Designing a minibinder against KmtR

The site on KmtR, a bacterial helix-turn-helix transcriptional regulator, posed a mixed chemical problem. A loop and its flanking strands presented leucine, phenylalanine and valine, which favor burial, while nearby lay polar and charged groups, which cost energy to bury without a partner. A binder had to accommodate both kinds of surface at once.

Target sequence: MLNAQGERMAEKKGKNENKLDNRRVDSKDRERPELKKEPLSKEALELVAARFRALGEASRLELLQHLMQGEKSVQELCQLTGSSQANISKHLSLLADQGILARRKQGLFVFYSIADQSIYTLCDTVCGALENRFAIVQKHFSHSPSER

Starting binder sequence: MSEYSSPEEFLEAASKLLEENPEEIVKTVKNASPAEKKYVIDVLEEVGVGPDEPQYPLYLAAKQ

Modelled complex:
């Protein structure tokens, strides 16, 4: 007579009593005591808000997206976006005034590049979160033909 | 703006660079992106730069 359990029973004694698997929690990512900072001053909050306002325009984000691929001239950015040179130059100047872009003139051409490395991290974080949220939303509305 | 405000301003900048180091500025235009070369061609054609003008080598470099 087997103990049959249609599935051979897994009566294992050794395995279970050792269930110490790993509640280990050692990740240096969880250890950031310095994240507990004093509240920002009003002046610091204004600087943070100004940075977000500079980033809060889709056409400027499109420029940043191209510049994350490397330094580009104004003419290249006009070609990539299909926008006028005057409009592109205005947005680039706004981003440079905020320290987000660096401007370099070489010969007859003016080039822009990312000057603030935190922009890469910010974009990764925000885009990643939006992609996850978008995937979750897609699952909740998947009874409809896709629309994305 | 960060570019030239008129074709004449571009031409003046080009002439200055040609006096300072003609080989370097010609090489820069020759190696420029298609968008930058088109800009050079368009400006020089608008001004009417021909073979006897000192900026003509930049026109040729952009055409390559």
């Amino acid at each position: 007579m087997l103990n049959a359990q249609g599935e051979r029973m897994a009566e294992k004694k050794g395995k279970n009593e050792n269930k110490l698997d790993n509640r280990r929690v050692d990740s240096k990512d969880r250890e950031r005591p310095e994240l507990k900072k004093e509240p920002l001053s009003k002046e610091a909050l204004e600087l943070v808000a100004a940075r977000f306002r500079a980033l809060g325009e889709a056409s400027r984000l499109e420029l940043l997206q191209h510049l994350m691929q490397g330094e580009k001239s104004v003419q290249e950015l006009c070609q990539l976006t299909g926008s006028s040179q005057a409009n592109i130059s205005k947005h680039l100047s706004l981003l440079a005034d905020q320290g987000i872009l660096a401007r370099r003139k070489q010969g007859l051409f003016v080039f822009y590049s990312i000057a603030d490395q935190s922009i890469y991290t910010l974009c990764d974080t925000v885009c990643g979160a939006l992609e996850n949220r978008f995937a979750i939303v897609q699952k909740h509305f998947s009874h409809s033909p896709s629309e994305r | 703006m960060s570019e030239y405000s008129s074709p004449e301003e571009f031409l003046e900048a080009a002439s200055k660079l040609l006096e300072e180091n003609p080989e370097e500025i010609v090489k820069t235009v020759k190696n420029a992106s298609p968008a930058e070369k088109k800009y050079v061609i368009d400006v020089l054609e608008e001004v009417g730069v021909g073979p006897d003008e000192p900026q003509y080598p930049l026109y040729l470099a952009a055409k390559q």

All structures and effects on binding here were predicted rather than measured, and may be mistaken. A script chose the swaps, and each mutant was built from and compared with the current lead, the best design up to that point. The binder had 64 residues, so every residue numbered above 64 belongs to the target, and all the others mentioned belong to the binder.

I25V, in the binder's second helix, came out level with the starting design in the prediction. Isoleucine had rested against target G107 and L108, whereas the shorter valine only grazed L108. Elsewhere, binder Y4 gained a backbone hydrogen bond to target Q85. The lost packing was apparently either cheap or compensated, and the swap was not kept.

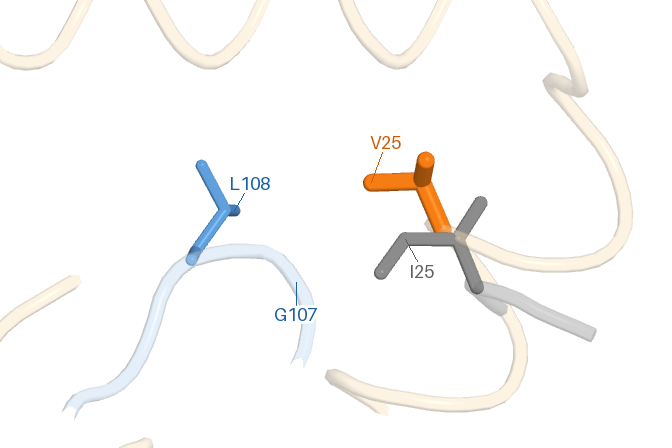
I25V beside target G107 and L108, with the old side chain in gray, the new one in orange and target residues in blue. Throughout, dashed lines are the polar contacts of just the one model drawn; only those that persist from model to model count as bonds in the text.

E3Q, in the binder's N-terminal loop, also left the prediction about even. Glutamate had merely brushed target Q75, Q85 and S89. Glutamine lay against V74, Q85 and V110 and hydrogen-bonded to the backbone of L108 and V110. These richer contacts brought no evident advantage, and the starting design remained the current lead.

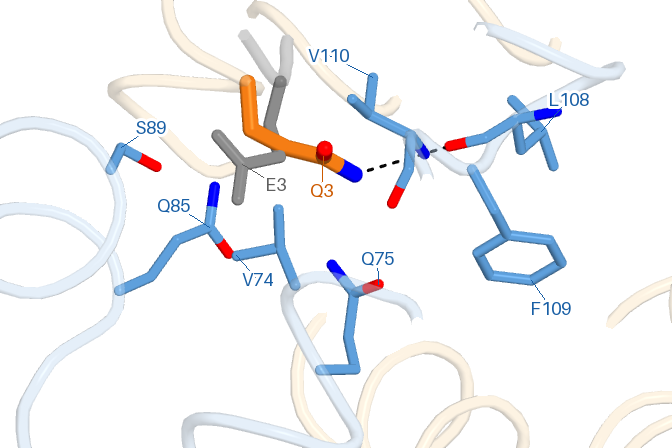
E3Q among target V74, Q85, L108 and V110.

With E3D, the prediction was again roughly a tie. The shorter aspartate formed a salt bridge with target R103 and touched V110, in place of glutamate's glancing contacts. An exposed ion pair may do little more than repay the cost of displacing water. Glutamate stayed.

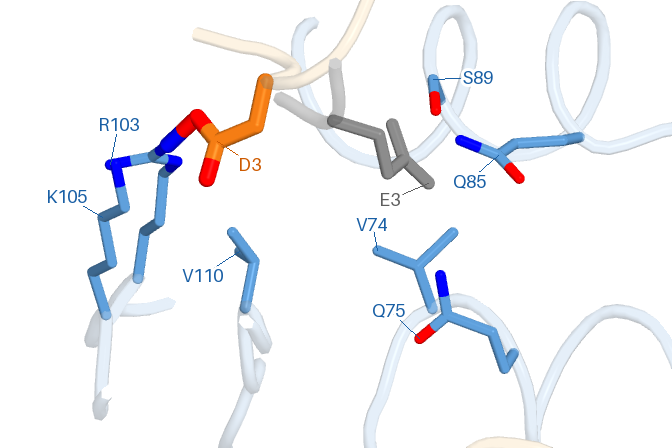
E3D with target R103, K105 and V110.

M1E and S2G together came out far ahead in the prediction. Methionine had skimmed target Q85 and S89, and serine had skimmed S89. Now E1 made a backbone hydrogen bond to R103, while G2 lay lightly against K105, L108 and V110. Glycine's flexibility may have let the terminus settle along the target strand, and an acid plausibly suited this basic neighborhood, but neither swap could be credited alone. Both were carried forward in the new lead.

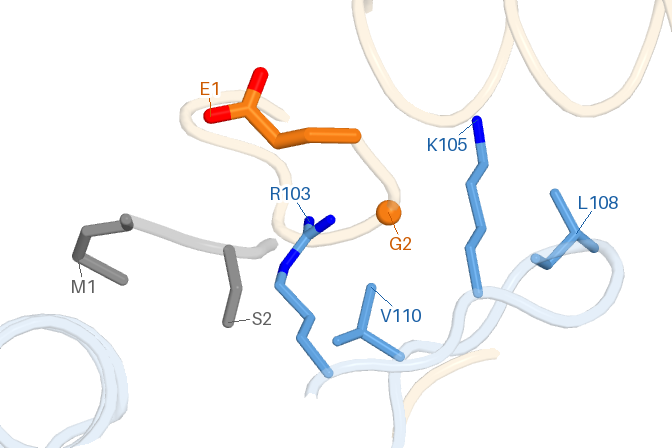
M1E and S2G near target R103, K105, L108 and V110, with the old binder laid onto the new pose.

Y4H, in the same loop, fell far behind the current lead in the prediction. Histidine preserved tyrosine's hydrogen bond to the backbone of target L108 and added a backbone hydrogen bond to Q85, but gave up the packing against L108. The larger, less polar ring may have fitted better, although the contacts hardly explained so large a drop.

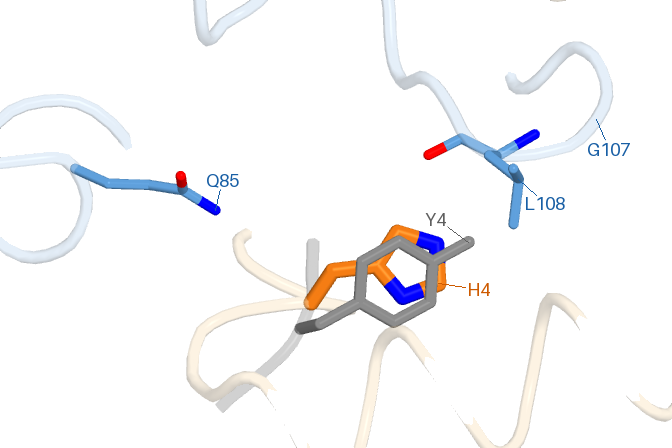
Y4H beside target Q85, G107 and L108.

The prediction put E36S, in the third helix, behind. Serine still hydrogen-bonded to target S73 and touched F109, but lost glutamate's packing against S73 and F111. Binder V29 picked up a contact with F109. Glutamate's reach was probably worth more than relief from the like charge of nearby target E76.

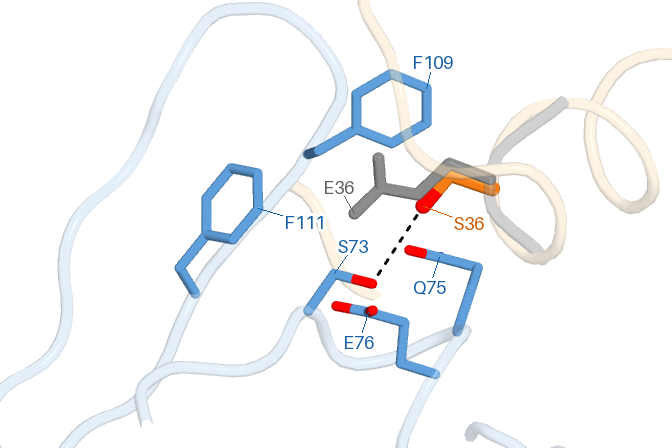
E36S with target S73, E76, F109 and F111.

A mutant combining A13M in the first helix with S33N in the loop before the third came out behind in the prediction. Methionine turned a faint contact with target L108 into proper packing, and asparagine hydrogen-bonded to E76 where serine had simply rested against it. Both looked reasonable locally, and the contacts did not account for the loss.

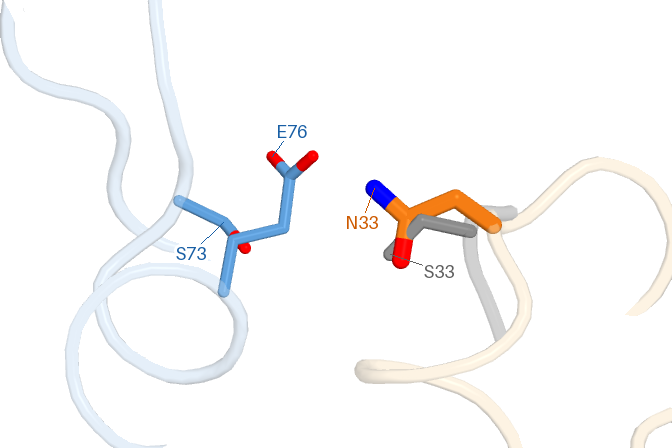
S33N beside target S73 and E76.

G2Y with E36L landed far behind in the prediction. The binder could not be placed reliably, so there were no new contacts to read. Tyrosine may have restricted the terminus where glycine had skirted target K105, L108 and V110, and leucine's side chain could not reproduce glutamate's hydrogen bond to S73. Either or both could have been responsible.

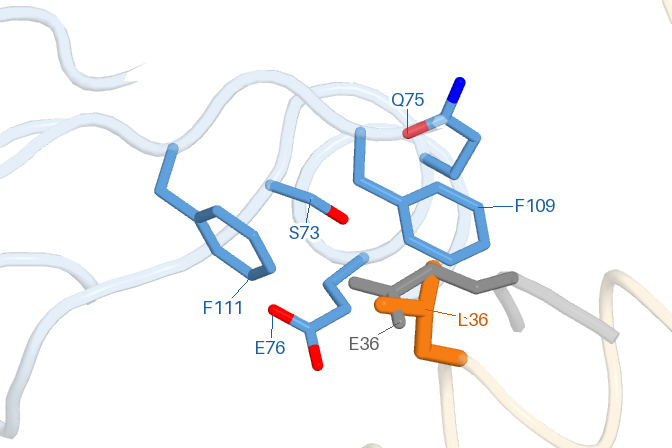
E36L with target S73, E76, F109 and F111.

Y4E paired with I25Y likewise came out far behind, and the prediction gave no trustworthy arrangement of the complex. Both original residues had leaned on target L108, with Y4 also bonding to its backbone and I25 touching G107. A charge at one position and a bulky ring at the other may have spoiled the fit around this loop.

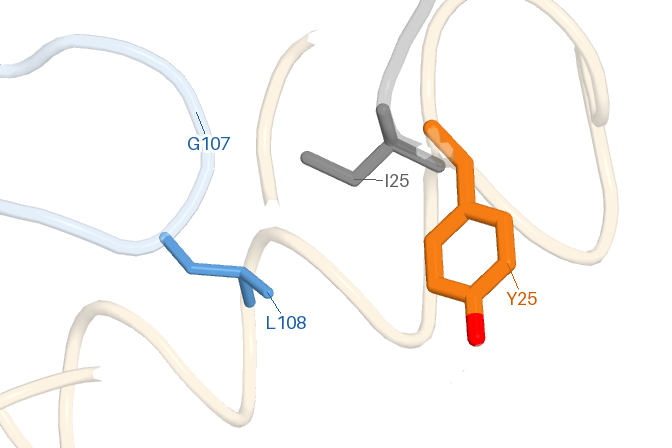
I25Y near target G107 and L108, with the mutant laid onto the earlier design's pose.

For E1G with E36A, the predicted result was far behind the current lead. Glycine retained the backbone hydrogen bond to target R103, which needed no side chain. Alanine still touched F109 but lost the S73 hydrogen bond and the packing against S73 and F111. This suggested that position 36 benefited from a polar tip, though removing the charge at position 1 could also have contributed.

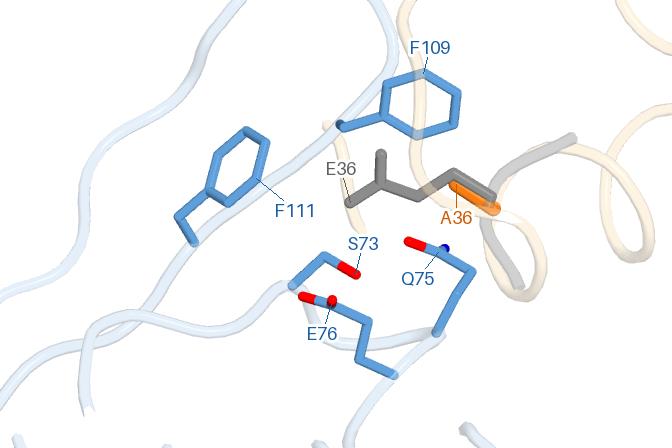
E36A among target S73, E76, F109 and F111.

V40M, in the third helix, came out behind in the prediction. Valine had sat against target F109, whereas methionine only brushed L108, and binder T28 and A32 lost their contacts with F109 too. The longer side chain seemed to disturb a whole cluster around that ring, despite being hydrophobic itself.

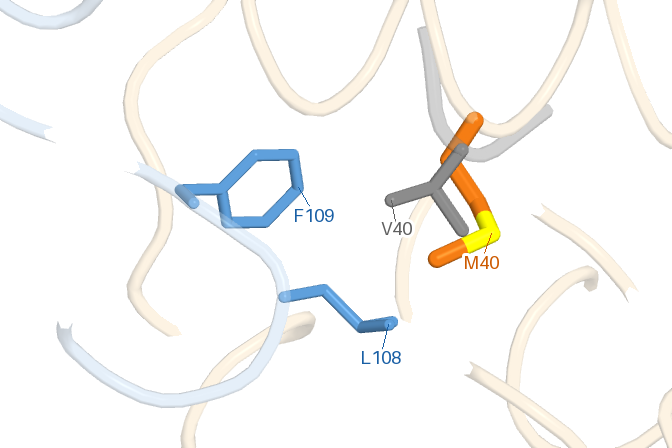
V40M beside target L108 and F109.

E3Q, now made in the lead carrying E1 and G2, fell behind in the prediction. In this background glutamate lay against target V74 and V110 and hydrogen-bonded to S89, while glutamine managed only to touch S89. The same swap had been neutral earlier, probably because E3 then had little to lose. A swap's effect can depend on its neighbors.

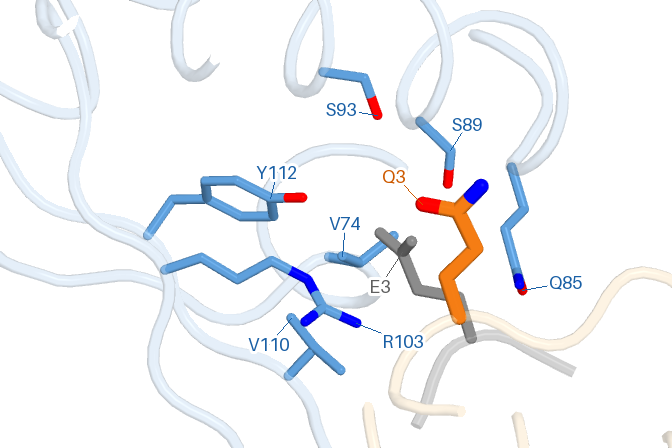
E3Q with target V74, S89, R103 and V110.

Y39N put the design far behind in the prediction. Tyrosine, on the third helix, had lain against target Q75, and with asparagine no dependable binding geometry emerged. The broad ring may have covered Q75 or supported the binder's own fold in a way that a small amide could not.

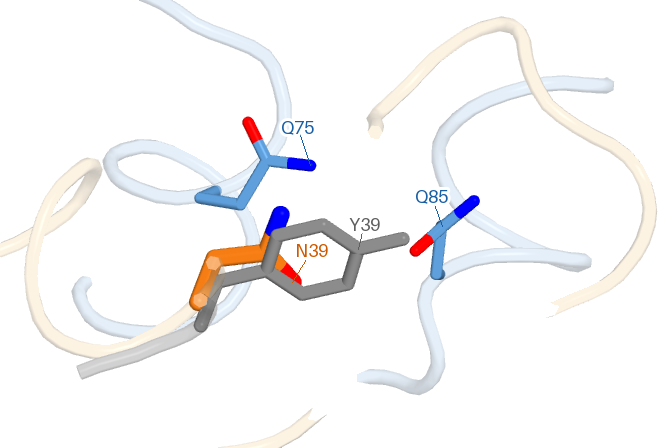
Y39N near target Q75 and Q85.

E1M together with V43S came out behind in the prediction. Methionine kept the backbone hydrogen bond to target R103, and position 43, in the third helix, had no consistent target contact before or after. Binder E3, however, lost touch with V110. A shifted terminus or a less stable helix were both possible causes.

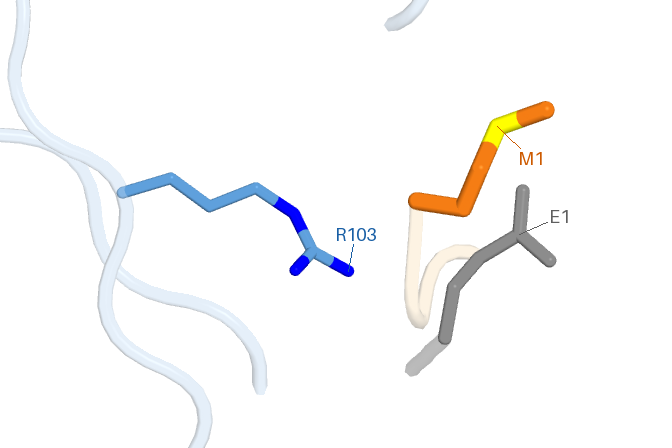
E1M beside target R103, with the old binder laid onto the new pose.

T28Q, in the second helix, moved far ahead in the prediction. Threonine had only rested against target F109. Glutamine kept that contact, added one with G107 and hydrogen-bonded to the backbone of Q106 and L108. Its longer side chain probably delivered an amide to backbone groups that threonine could not reach, outweighing the loss of binder E36's contact with F111. This mutant became the current lead.

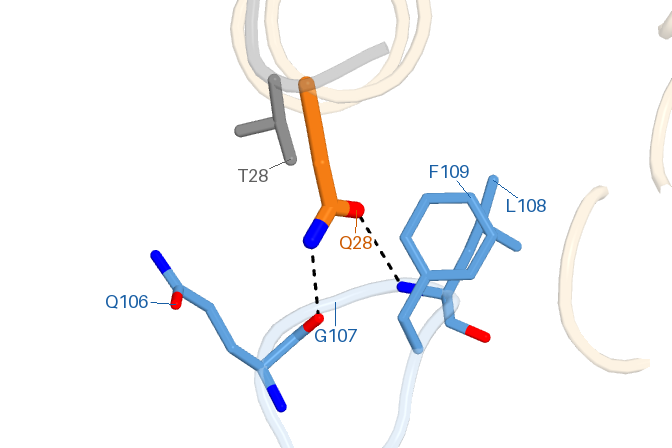
T28Q with target Q106, G107, L108 and F109.

Y4F with A35Q came out far behind that lead in the prediction. Phenylalanine lay against target K105 and L108 but lacked the hydrogen bonds that Y4 had made to Q85 and the L108 backbone. Binder E3 also lost its R103 salt bridge, Y112 hydrogen bond and V110 contact. In the third helix, glutamine touched Q75, E76 and Q79 just as alanine had. The tyrosine hydroxyl may therefore have helped position the terminus, although A35Q could not be cleared.

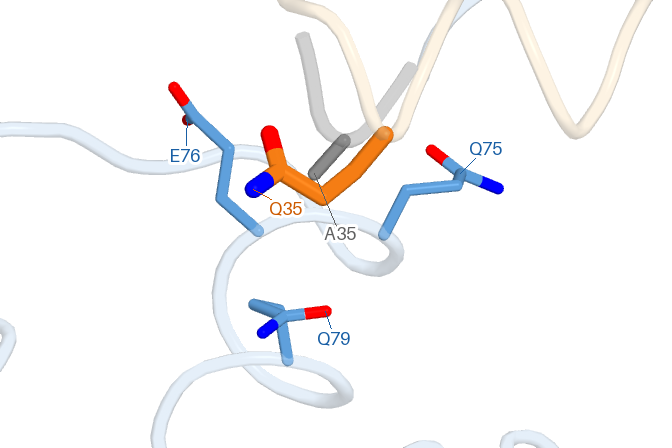
A35Q beside target Q75, E76 and Q79.

The prediction placed E1L with E3H behind. Leucine maintained the backbone hydrogen bond to target R103 but lost E1's contact with K105. Histidine still bonded to S89 and rested against it and Q85, yet gave up the R103 salt bridge, the Y112 hydrogen bond and the packing with V74, V110 and Y112. Removing two acids probably made the terminus a poorer match for this basic patch.

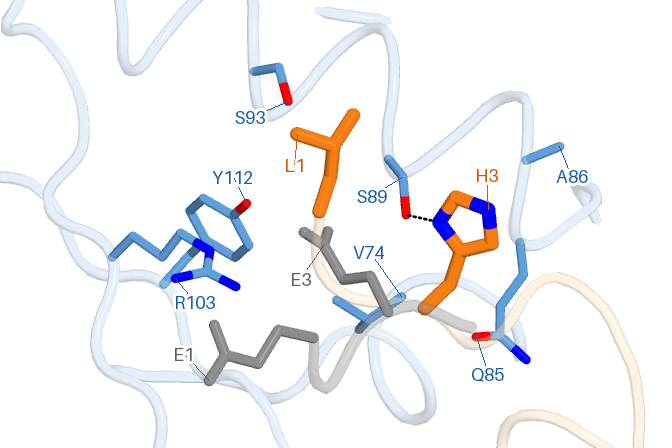
E3H and E1L among target V74, Q85, S89, R103 and Y112.

E3Q, joined by L58T in the fourth helix, trailed far behind in the prediction, and the binder's position on the target became too uncertain to interpret. Neutral glutamine could not have kept glutamate's salt bridge with target R103. Leucine had only grazed target L108, so any harm from threonine may have come through the binder's own packing. The two effects could not be separated.

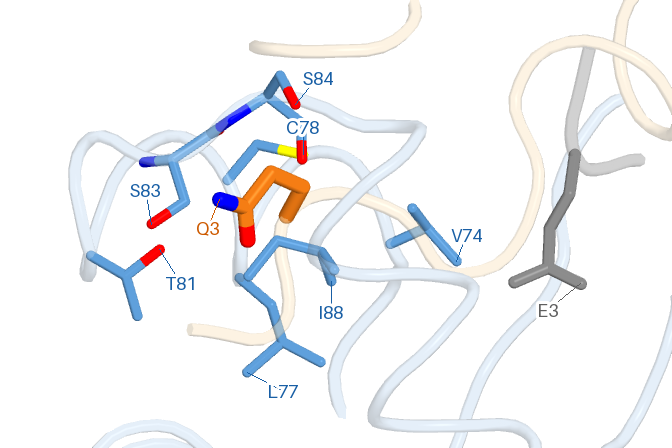
E3Q near target V74, L77, C78 and I88, with the mutant laid onto the earlier design's pose.

E3A combined with Q28W came out far behind in the prediction. Alanine touched only target Q85 in place of glutamate's network, and tryptophan touched G107 without glutamine's hydrogen bonds to the backbone or its F109 contact. Binder Y4 and A14 gained packing against L108, as did E36 against F111, but this apparently could not replace well-placed polar interactions.

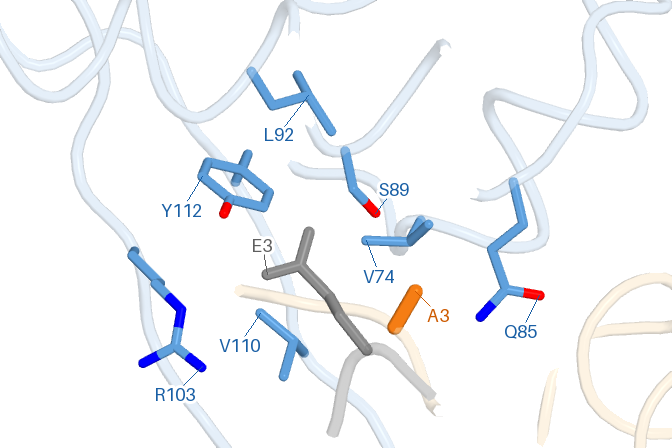
E3A among target V74, Q85, S89, R103, V110 and Y112.

The best design overall carried M1E, S2G and T28Q. It came out far ahead of the starting design in the prediction, and its interface was modelled with confidence.

Final binder sequence: EGEYSSPEEFLEAASKLLEENPEEIVKQVKNASPAEKKYVIDVLEEVGVGPDEPQYPLYLAAKQ

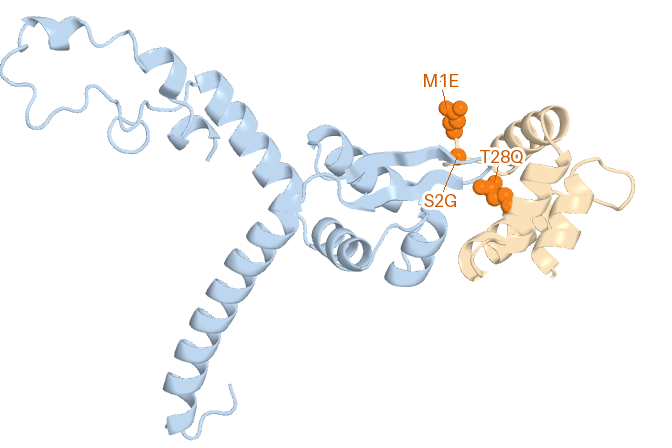
The whole final complex, with the target in pale blue, the binder in pale orange and the side chains that differ from the start as orange spheres.

Taken together, the predictions favored a binder that both covered the target's hydrophobic loop and hydrogen-bonded to its backbone. Binder F10, L17 and I25 packed against target L108, while A32 and V40 lay against F109. Position 25 tolerated valine, and position 40 preferred its compact valine to methionine. The clearest single gain was glutamine at 28, an amide long enough to reach the backbone of Q106 and L108.

At the binder's N-terminus, the predictions favored an acidic, flexible stretch: E1 and G2 as a pair, glutamate at 3 to engage target R103, S89 and Y112, and tyrosine at 4 to bond to the L108 backbone. On the third helix they favored a long polar side chain at 36 for target S73 and tyrosine's broad ring at 39 against Q75. They argued against shortening 36 or 39, lengthening 40, replacing Y4, or neutralizing E3 once E1 and G2 were in place, and against giving up well-placed hydrogen bonds for extra hydrophobic contact.